Engineer: The target is the glycine cleavage system transcriptional repressor: MNQSLIISALGSNRPGLLEGLTRHISQSGCNVSHSRCSLIDGHVLFVARLTGSWDTLARLEASAERLRRELDLDLQLRRIESRPERSHRLPYTVDIVARDRTGTLTELLSFFSEYEVEVAEVVTQSYVSDHTDTPMATIQMTVHIPDAQPLTLVRDHFMELCDRLNLDGLMEPIKH

The starting antibody Fv, with VH and VL each numbered sequentially, is: VH: QVQLVQSGAELKKPGASVKLSCKASGYTFTDYEMSWVKQATGQGLEWIGEIFAVFDKIYYNEKFKGRATLTADKSTSTAYMELRSLRSEDSAVYFCARGRFKNGFDIWGTGTTVTVSS VL: DIQMTQSPSSLSASVGDRVTITCKASDHINIHLAWYQQKPGQAPRLLISGASSRQTGVPSRFSGSGTGKDYTLTISSLQPEDFATYYCQQLYSRPLTFGGGTKVEIK

Predicted starting complex, target first:
């Protein structure tokens, strides 16, 4: 029976780092069934769901401290229960362009929490607009709205929030 | 001053391709969407698609998907639309227009006339 | 896809008349609607965004209103330069569809 484990890794990027980590995972007999990897200011963040037998996952867990030292990674492993009861949820994208300011993401996440919306992914960037020298931010999200929610109302209230916060934003269903 | 300068008129035969350009000036190109709109003679406006360069996202009207290709060159602030396998019903004026979500298309190019004839 | 039904398709009016153009969406668009004016041989000009917000330089005789699916452009006292074709556009959901247009002609 296959079991699952979440691995997270953070460290300074260097040639061969991700190859070394993923090679060790595969050599332990574990499969990477879902993953995300980001490079931020020369640091790698790698998060993955690993699957395998109880024994293959245990071998990986047993080698964790050695991996931390040899690869110079902050490494966390967590066994997870598979298949919680699935709520009926509809996927949406959220795209926002606005002046960069503290607290915008928190206000957005608070809104989604109020409507029991699951936030599955958030990507943010800051930049300076060349013509205005204005600090700007973009926020892109993937969210999952419970089927039981009145979707038109959630979208309407989202747009009202954007107006109140002086954000230019759009929330749309994902079609594919 | 904010403006969009479009490429000149095109005369094409059926089955050919055309690539139209739209050069933006007077604003930060990546802060806005760039949309393309078709208007056949005596007809209404039809949205073809848009590119939102800051998000690296491109959206197409399904009617044009597979024949239209939208691209942008951020270094020259220029948007492009290529339309392939031209037919007589593709004869139209093609506009570029900038927008940002619900704010509408506040700046338009002057349009490029494409004529498809045998 | 959200379709925009604009009426009337054409109308005749005199200078000084009050003109009303309507636009009905096939689905809820929550004021994400723009109005454009187009004269022959020219690109469209944005008049109103967000259903009711006039653009800079647009005369106060142009006003927009509406909620939900039903939207209206009103010209309170028609001027000679207002004879043109008017389009609505929804900006709520892609594709960003236009209404069929309303041609306003001199009587």
């Amino acid at each position: 029976m296959n079991q699952s484990l979440i691995i997270s890794a953070l460290g300074s990027n260097r040639p061969g780092l991700l190859e070394g980590l993923t090679r060790h995972i595969s050599q332990s007999g574990c499969n990477v069934s879902h993953s995300r990897c980001s490079l931020i200011d020369g640091h790698v963040l790698f998060v993955a769901r690993l699957t395998g037998s109880w024994d293959t996952l245990a071998r990986l867990e047993a080698s964790a401290e050695r991996l931390r030292r040899e690869l110079d990674l902050d490494l966390q492993l967590r066994r997870i229960e598979s298949r919680p009861e699935r709520s009926h949820r509809l996927p949406y994208t959220v795209d926002i362009v606005a002046r960069d300011r503290t607290g915008t993401l928190t206000e957005l996440l608070s809104f989604f929490s109020e409507y029991e919306v699951e936030v599955a992914e958030v990507v943010t960037q800051s930049y300076v607009s060349d013509h205005t020298d204005t600090p700007m931010a973009t926020i892109q999200m993937t969210v999952h709205i419970p089927d039981a929610q009145p979707l038109t109302l959630v979208r309407d209230h989202f747009m009202e929030l954007c107006d109140r916060l002086n954000l230019d934003g759009l929330m749309e269903p994902i079609k594919h | 001053q904010v403006q969009l300068v479009q490429s000149g008129a095109e005369l094409k035969k059926p089955g050919a391709s055309v690539k139209l350009s739209c050069k933006a000036s007077g604003y930060t190109f990546t802060d806005y969407e760039m949309s393309w709109v078709k208007q056949a003679t005596g007809q209404g406006l039809e949205w073809i698609g848009e590119i939102f360069a800051v998000f690296d996202k491109i959206y197409y009207n399904e009617k044009f998907k597979g024949r239209a290709t939208l691209t942008a060159d951020k270094s020259t602030s220029t948007a492009y639309m290529e339309l392939r396998s031209l037919r007589s019903e593709d004869s139209a004026v093609y506009f570029c227009a900038r927008g940002r979500f619900k704010n509408g298309f506040d700046i338009w190019g002057t349009g490029t006339t494409v004529t498809v004839s045998s | 896809d959200i379709q925009m039904t604009q009426s009337p398709s054409s109308l005749s009016a005199s200078v000084g008349d009050r003109v009303t153009i309507t636009c009905k969406a096939s689905d809820h668009i929550n004021i994400h609607l723009a109005w454009y004016q187009q004269k022959p041989g020219q690109a469209p000009r944005l008049l109103i965004s967000g259903a009711s917000s006039r653009q800079t330089g647009v005369p106060s005789r142009f006003s927009g209103s509406g909620t939900g699916k039903d939207y209206t452009l009103t010209i309170s006292s028609l001027q000679p330069e207002d004879f043109a074709t008017y389009y609505c556009q929804q900006l709520y959901s892609r594709p960003l569809t236009f209404g069929g247009g309303t041609k306003v002609e001199i009587k």

Analyst: All structures and changes in binding discussed here are computed predictions, with no measurement to confirm them.

Engineer: What does VL Y92D do in the first round?

Analyst: Predicted affinity falls sharply. In CDR-L3, VL Y92 lies against target R155 and forms hydrogen bonds with it, one through its own backbone. Aspartate might seem a natural partner for arginine, but the variant has no reliable bound pose. A negative charge apparently cannot replace the large aromatic side chain.

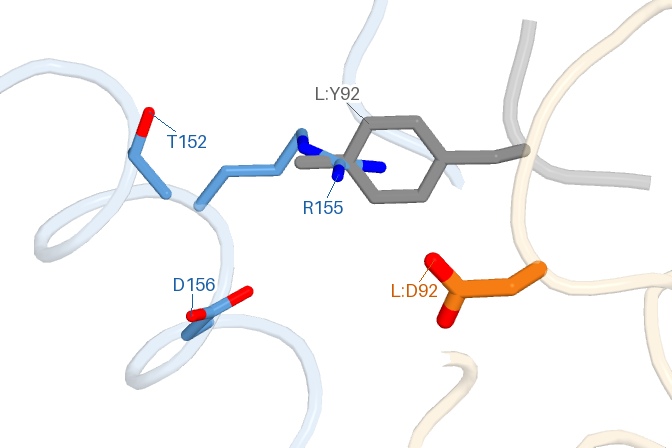
VL Y92D beside target T152, R155 and D156, with the old side chain gray, the new one orange and target residues blue. In every panel, a dashed line is a polar contact in that particular model; a bond that most other predictions lack is treated as absent in the text.

Engineer: How about VH F55N, in CDR-H2?

Analyst: It brings a large fall in predicted affinity. VH F55 rests on a strand surface formed by target D95, V97, T138 and Q140. Asparagine is smaller and polar, so it probably cannot cover that patch, though the modelled complex is too uncertain to show its contacts.

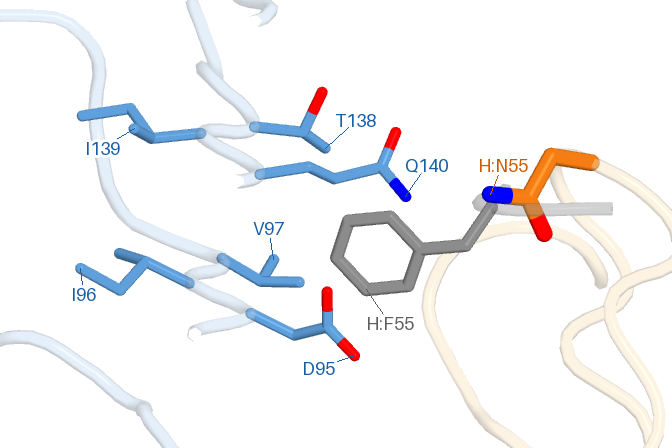
VH F55N laid onto the earlier pose, near target D95, V97, T138 and Q140.

Engineer: What happens with VH T28L and VH V54T together?

Analyst: Predicted affinity falls steeply. In CDR-H1, VH T28 hydrogen-bonds to target S129 and the H131 backbone, while VH V54 in CDR-H2 sits against target Y127 and T138. Leucine removes a hydroxyl from a polar contact, and threonine adds one to a packing contact. Either could hurt, and no dependable pose emerges.

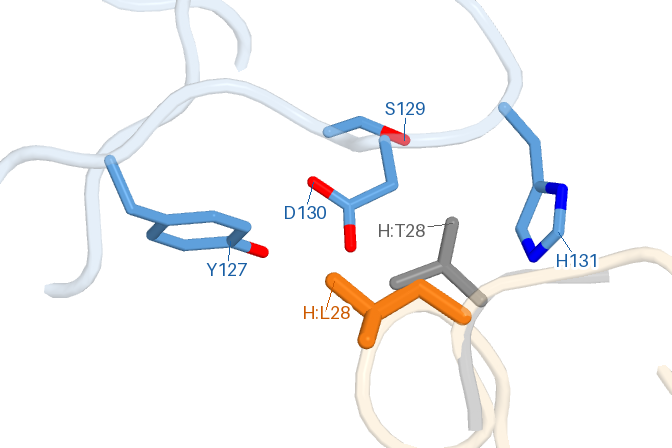
VH T28L with target Y127, S129, D130 and H131.

Engineer: And VH Y27P with VL Y92K?

Analyst: Predicted affinity falls far below the baseline, which is still the starting design, and the binder cannot be placed with confidence. VH Y27 only grazes target H131, but proline could distort CDR-H1. Lysine at VL 92 gives up the ring and would bring positive charge near target R155. Their effects cannot be separated here.

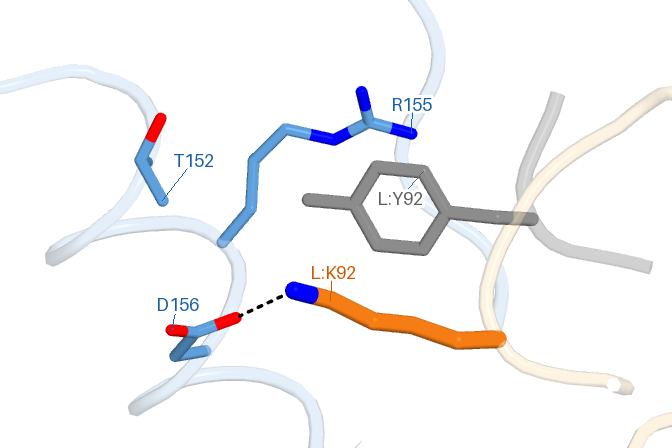
VL Y92K with target T152, R155 and D156.

Engineer: What comes of VH K102R, in CDR-H3?

Analyst: Predicted affinity rises, and this becomes the baseline. The lysine forms a salt bridge with target D163. Arginine keeps it, adds packing against target M159 and L170, and hydrogen-bonds to the G169 backbone. Elsewhere, VL Y92 gains contact with target M159, and VL R94 stops packing against target E172. Since both residues make the salt bridge, the benefit may come from a better fit around target M159 and G169.

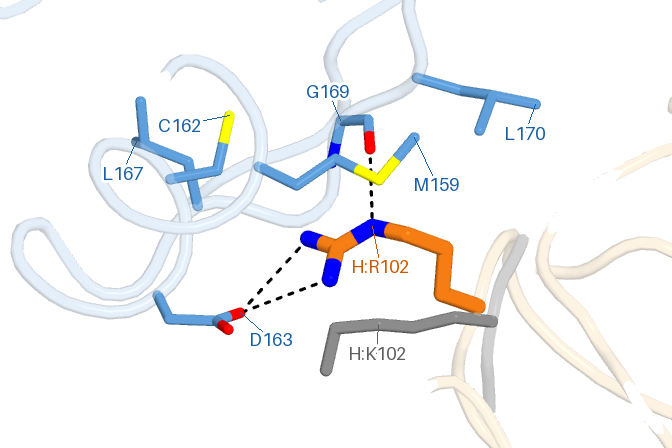
VH K102R among target M159, D163, G169 and L170.

Engineer: On that baseline, how do VL N30L and VL Y92R fare?

Analyst: There is a steep fall in predicted affinity. VL N30, in CDR-L1, contacts target D156. VL Y92 now hydrogen-bonds to target R155 and D156 and lies against R155 and M159. The variant yields no trustworthy pose. Leucine may suit the acidic neighbor poorly, and arginine may be a poor substitute for a ring beside target R155.

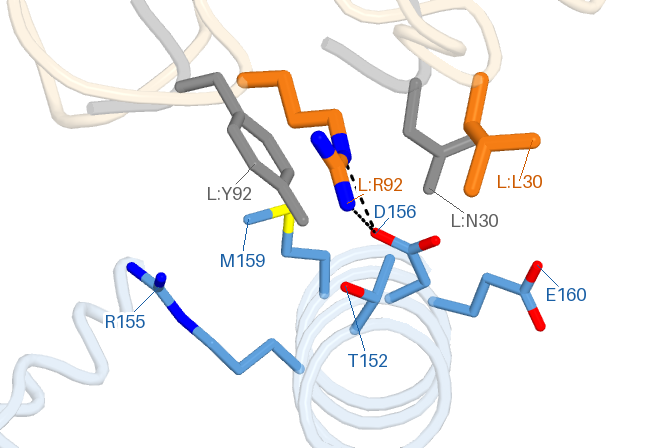
VL Y92R and VL N30L near target R155, D156 and M159.

Engineer: What about VL H32Q plus VL S93D?

Analyst: The pair raises predicted affinity, and both are carried forward. In CDR-L3, VL S93 has no steady contact, whereas aspartate forms a salt bridge with target R155. In CDR-L1, VL Q32 only brushes target M159, where histidine packed against it, and VL Y92 loses its hydrogen bond to target D156. The new charge pair is a plausible explanation, but neither mutation is tested alone.

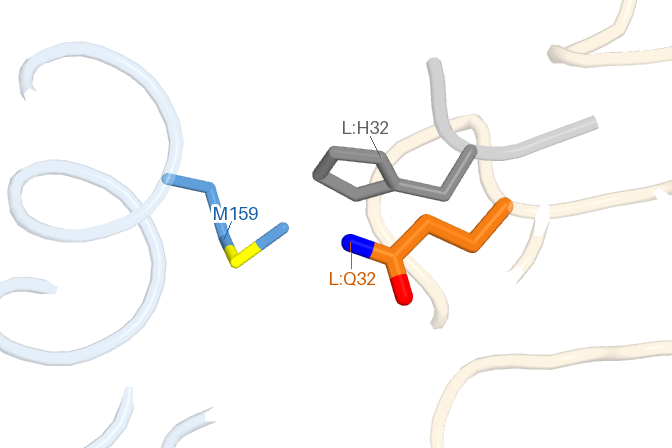
VL H32Q next to target M159.

Engineer: How does the design respond to VH T30V and VH Y59W?

Analyst: Predicted affinity rises, so both join the baseline. In CDR-H2, VH Y59 hardly reaches target D95, but tryptophan packs against target L170 and E172 and hydrogen-bonds to E172. An indole offers both a broad face and an NH donor, which seems to suit this mixed patch.

VH 30 goes from no steady contact to a light touch on target Y127. Nearby, VH Y27 and T28 gain hydrogen bonds to target H131 and S129 respectively, while VH F52, V54 and F101 give up some packing. The credit belongs to the pair.

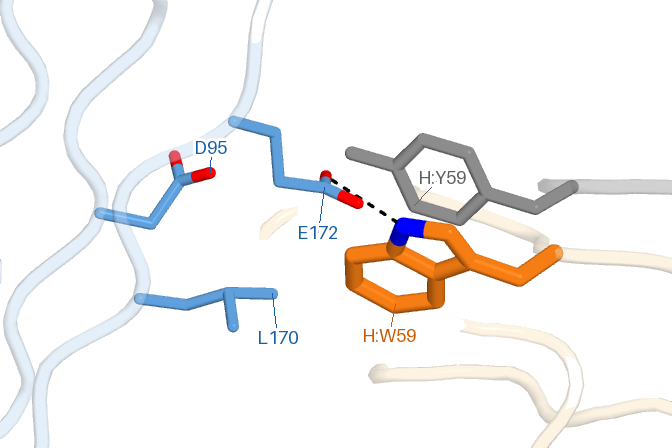
VH Y59W with target D95, L170 and E172.

Engineer: Staying in CDR-H2, what does VH K57F do?

Analyst: Predicted affinity falls a long way. VH K57 forms salt bridges with target D95 and E172, whereas phenylalanine makes no lasting contact. The pose shifts, VH F55 loses target I96, and VH W59 loses its packing on target L170 and its hydrogen bond to E172. The lysine probably helps hold this loop against the acidic surface.

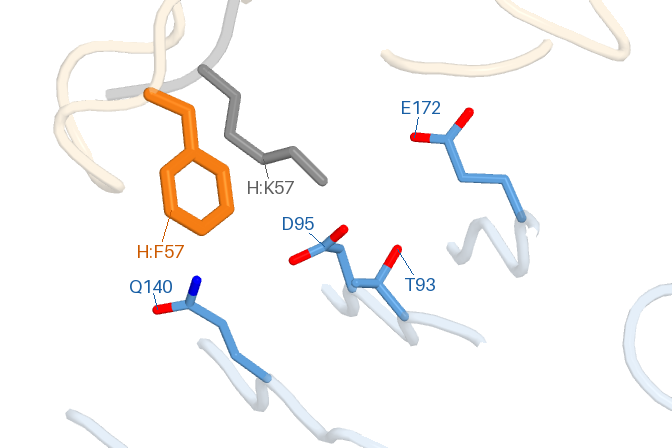
VH K57F near target T93, D95, Q140 and E172.

Engineer: And VH T28S combined with VH R100Y?

Analyst: The result is a large fall in predicted affinity. In CDR-H3, VH R100 packs against target V97 and D168 and forms a salt bridge with D168. Tyrosine still touches and hydrogen-bonds to that aspartate, but lacks the charge. Serine at VH 28 contacts target D130 and H131 but loses S129. VH R102 also ends up near the like charge of target R155. Any of these could contribute.

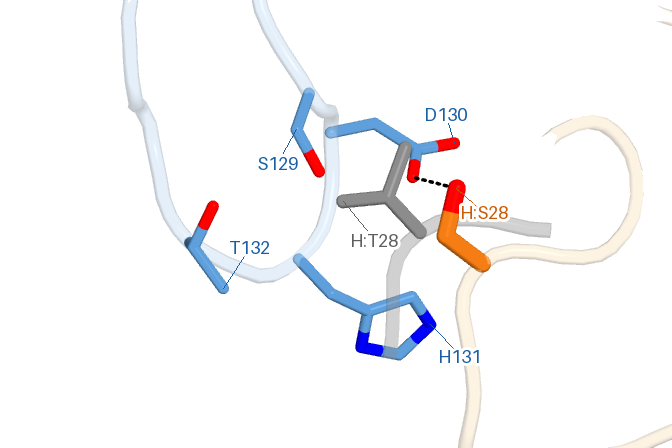
VH T28S beside target S129, D130, H131 and T132.

Engineer: What if VH R102N is made alone?

Analyst: Predicted affinity is about unchanged, and the baseline keeps arginine. Asparagine gives up the salt bridge to target D163 and the hydrogen bond to the G169 backbone, and only skims M159, G169 and L170. The contacts do not explain why this costs so little, but positive charge here appears dispensable.

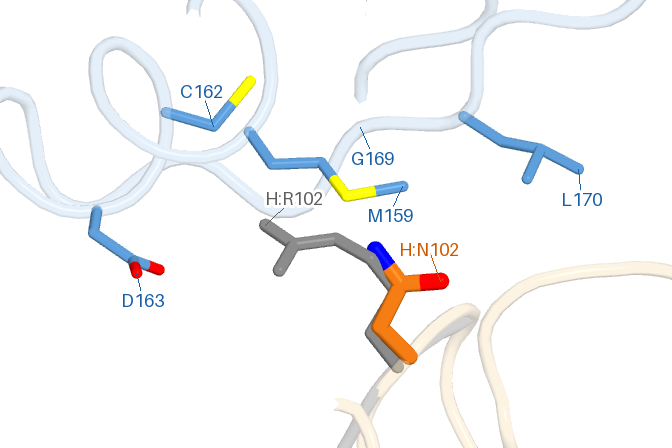
VH R102N among target M159, D163, G169 and L170.

Engineer: How do VH V54A and VL D93E compare with the baseline?

Analyst: Predicted affinity stays roughly level, and neither is kept. Alanine at VH 54 retains target Y127 but loses T138. Glutamate at VL 93 keeps the salt bridge to target R155, adds one to K175 and packs against P173. Meanwhile, VH W59 loses its packing on target L170 and its hydrogen bond to E172. Gains and losses may cancel.

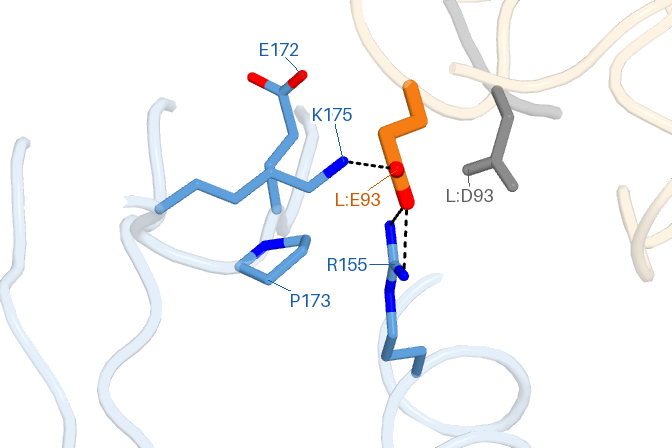
VL D93E with target R155, E172, P173 and K175.

Engineer: What about VH F55W together with VL Y92V?

Analyst: Predicted affinity falls heavily, leaving no credible pose. In the baseline, VH F55 fits against target D95, I96, V97, T138 and Q140, and VL Y92 hydrogen-bonds to target D156 and rests on M159. Tryptophan may be too bulky for the first site, or valine too short for the second.

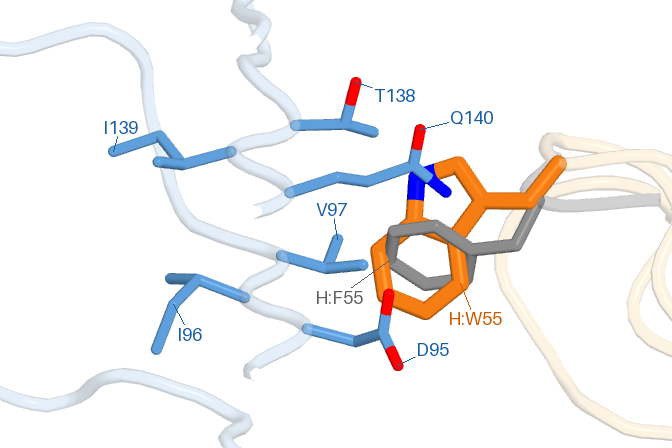
VH F55W near target D95, I96, V97, T138 and Q140.

Engineer: What does VH E33T do, in CDR-H1?

Analyst: It raises predicted affinity and enters the baseline. Neither side chain makes steady contact with the target, so direct contacts offer no explanation. Elsewhere, the VH F101 backbone gains a hydrogen bond to target D168, and VH K57 gains packing on target D95 while losing its salt bridge to E172. VH D31 and R100 each lose some packing. Removing a negative charge near a largely acidic surface might help.

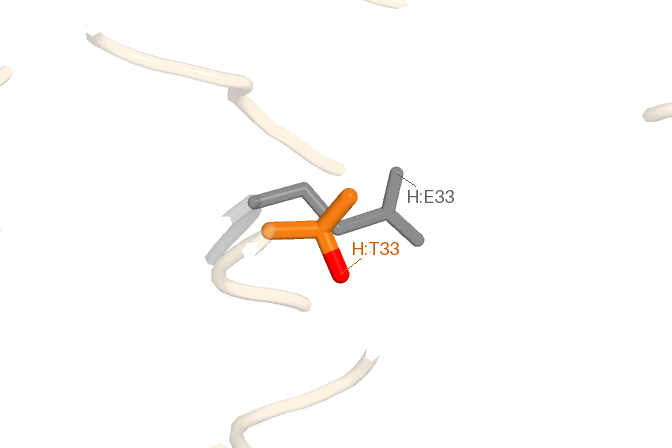
VH E33T, with no target residue close enough to be drawn.

Engineer: In the same loop, how do VH V30I and VH D31T turn out?

Analyst: Predicted affinity falls. VH D31 hydrogen-bonds to target Y127 and S129, and threonine trades those bonds for packing on V97. Isoleucine at VH 30 loses the faint contact with target Y127, and VH T28 loses its bond to the target H131 backbone. New CDR-H3 interactions with target D168 apparently do not make up for the disturbed polar network.

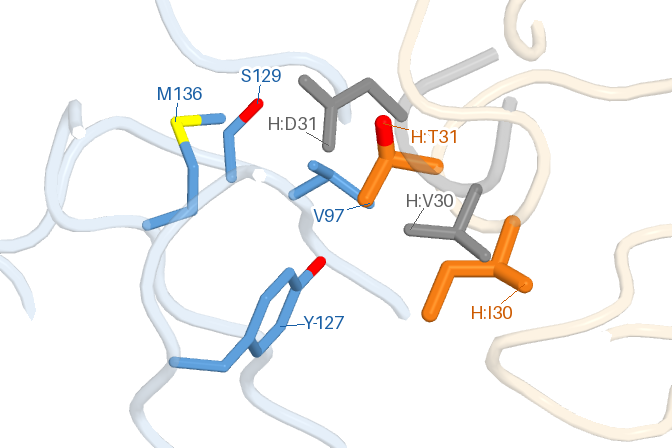
VH D31T and VH V30I with target V97, Y127, S129 and M136.

Engineer: And VH Y27A with VL R94D?

Analyst: Together they lower predicted affinity. VL R94, in CDR-L3, lies against target L170, whereas aspartate puts a negative charge close to target E172. VH A27 packs against target H131, which the tyrosine only grazed, but VH T28 loses its hydrogen bonds to target S129 and H131. Charge repulsion, a rearranged CDR-H1 or both may be responsible.

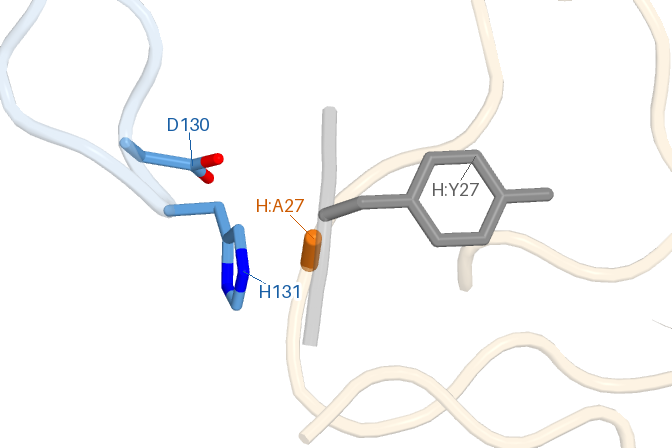
VH Y27A near target D130 and H131, with the old binder laid onto the new pose.

Engineer: What is the effect of VH V30M and VH K57Y?

Analyst: Predicted affinity falls. Methionine at VH 30, like valine, scarcely meets target Y127. Tyrosine at VH 57 keeps the packing on target D95 and hydrogen-bonds to D95 and Q140, but the salt bridge is gone, and VH F55 again loses target I96. Taken with VH K57F, this suggests that a hydroxyl only partly replaces the charge.

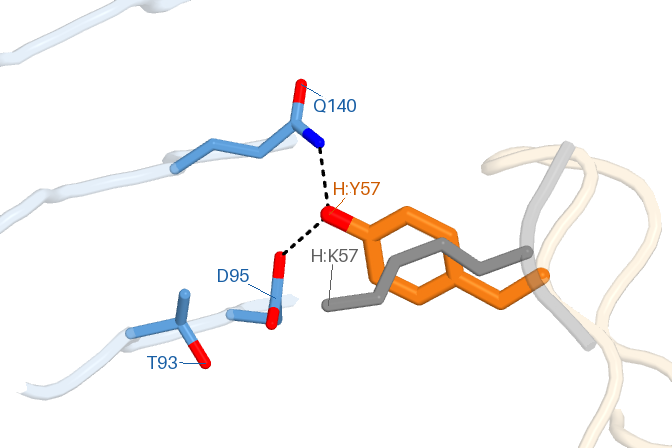
VH K57Y beside target T93, D95 and Q140.

Engineer: Which design comes out best overall?

Analyst: The one carrying VH T30V, E33T, Y59W and K102R with VL H32Q and S93D. Its predicted affinity is far above that of the start, and its interface is modelled with confidence. Its sequence is: VH: QVQLVQSGAELKKPGASVKLSCKASGYTFVDYTMSWVKQATGQGLEWIGEIFAVFDKIWYNEKFKGRATLTADKSTSTAYMELRSLRSEDSAVYFCARGRFRNGFDIWGTGTTVTVSS VL: DIQMTQSPSSLSASVGDRVTITCKASDHINIQLAWYQQKPGQAPRLLISGASSRQTGVPSRFSGSGTGKDYTLTISSLQPEDFATYYCQQLYDRPLTFGGGTKVEIK

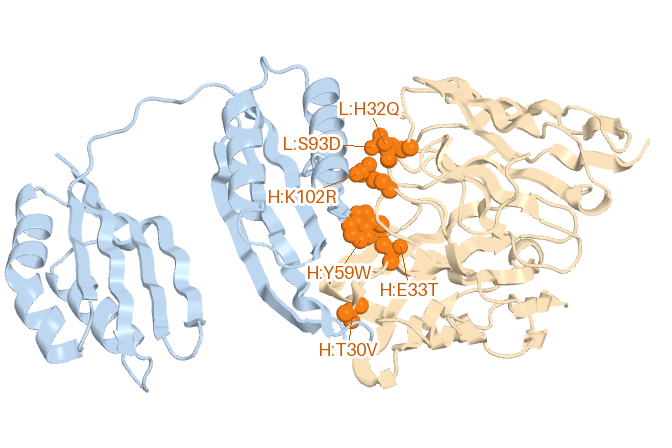
The whole final complex, with the target pale blue, the binder pale orange and side chains that differ from the start as orange spheres.

Engineer: So what does this target want from a binder?

Analyst: The predictions favor two aromatic anchors: phenylalanine at VH 55, on the strands around target V97, and tyrosine at VL 92, against the helix bearing target R155, D156 and M159. Every variant replacing either loses its pose, although several carry a second mutation.

They also favor complementary charge, most clearly lysine at VH 57 facing target D95. Paired mutations give less direct support to an acidic residue at VL 93 for target R155, arginine at VH 100 by target D168, and tryptophan at VH 59 over target L170 and E172. The same holds for the short hydrogen-bonding side chains of VH T28 and D31 around target S129. At VH 102, arginine is preferred to lysine, yet asparagine does about as well as arginine.

The predictions argue against replacing the anchors, swapping VH K57 for an aromatic residue or stripping CDR-H1 of its hydrogen bonds to the target. They also appear to disfavor acidic side chains that have no partner on the target, as at VH 33 and possibly VL 94.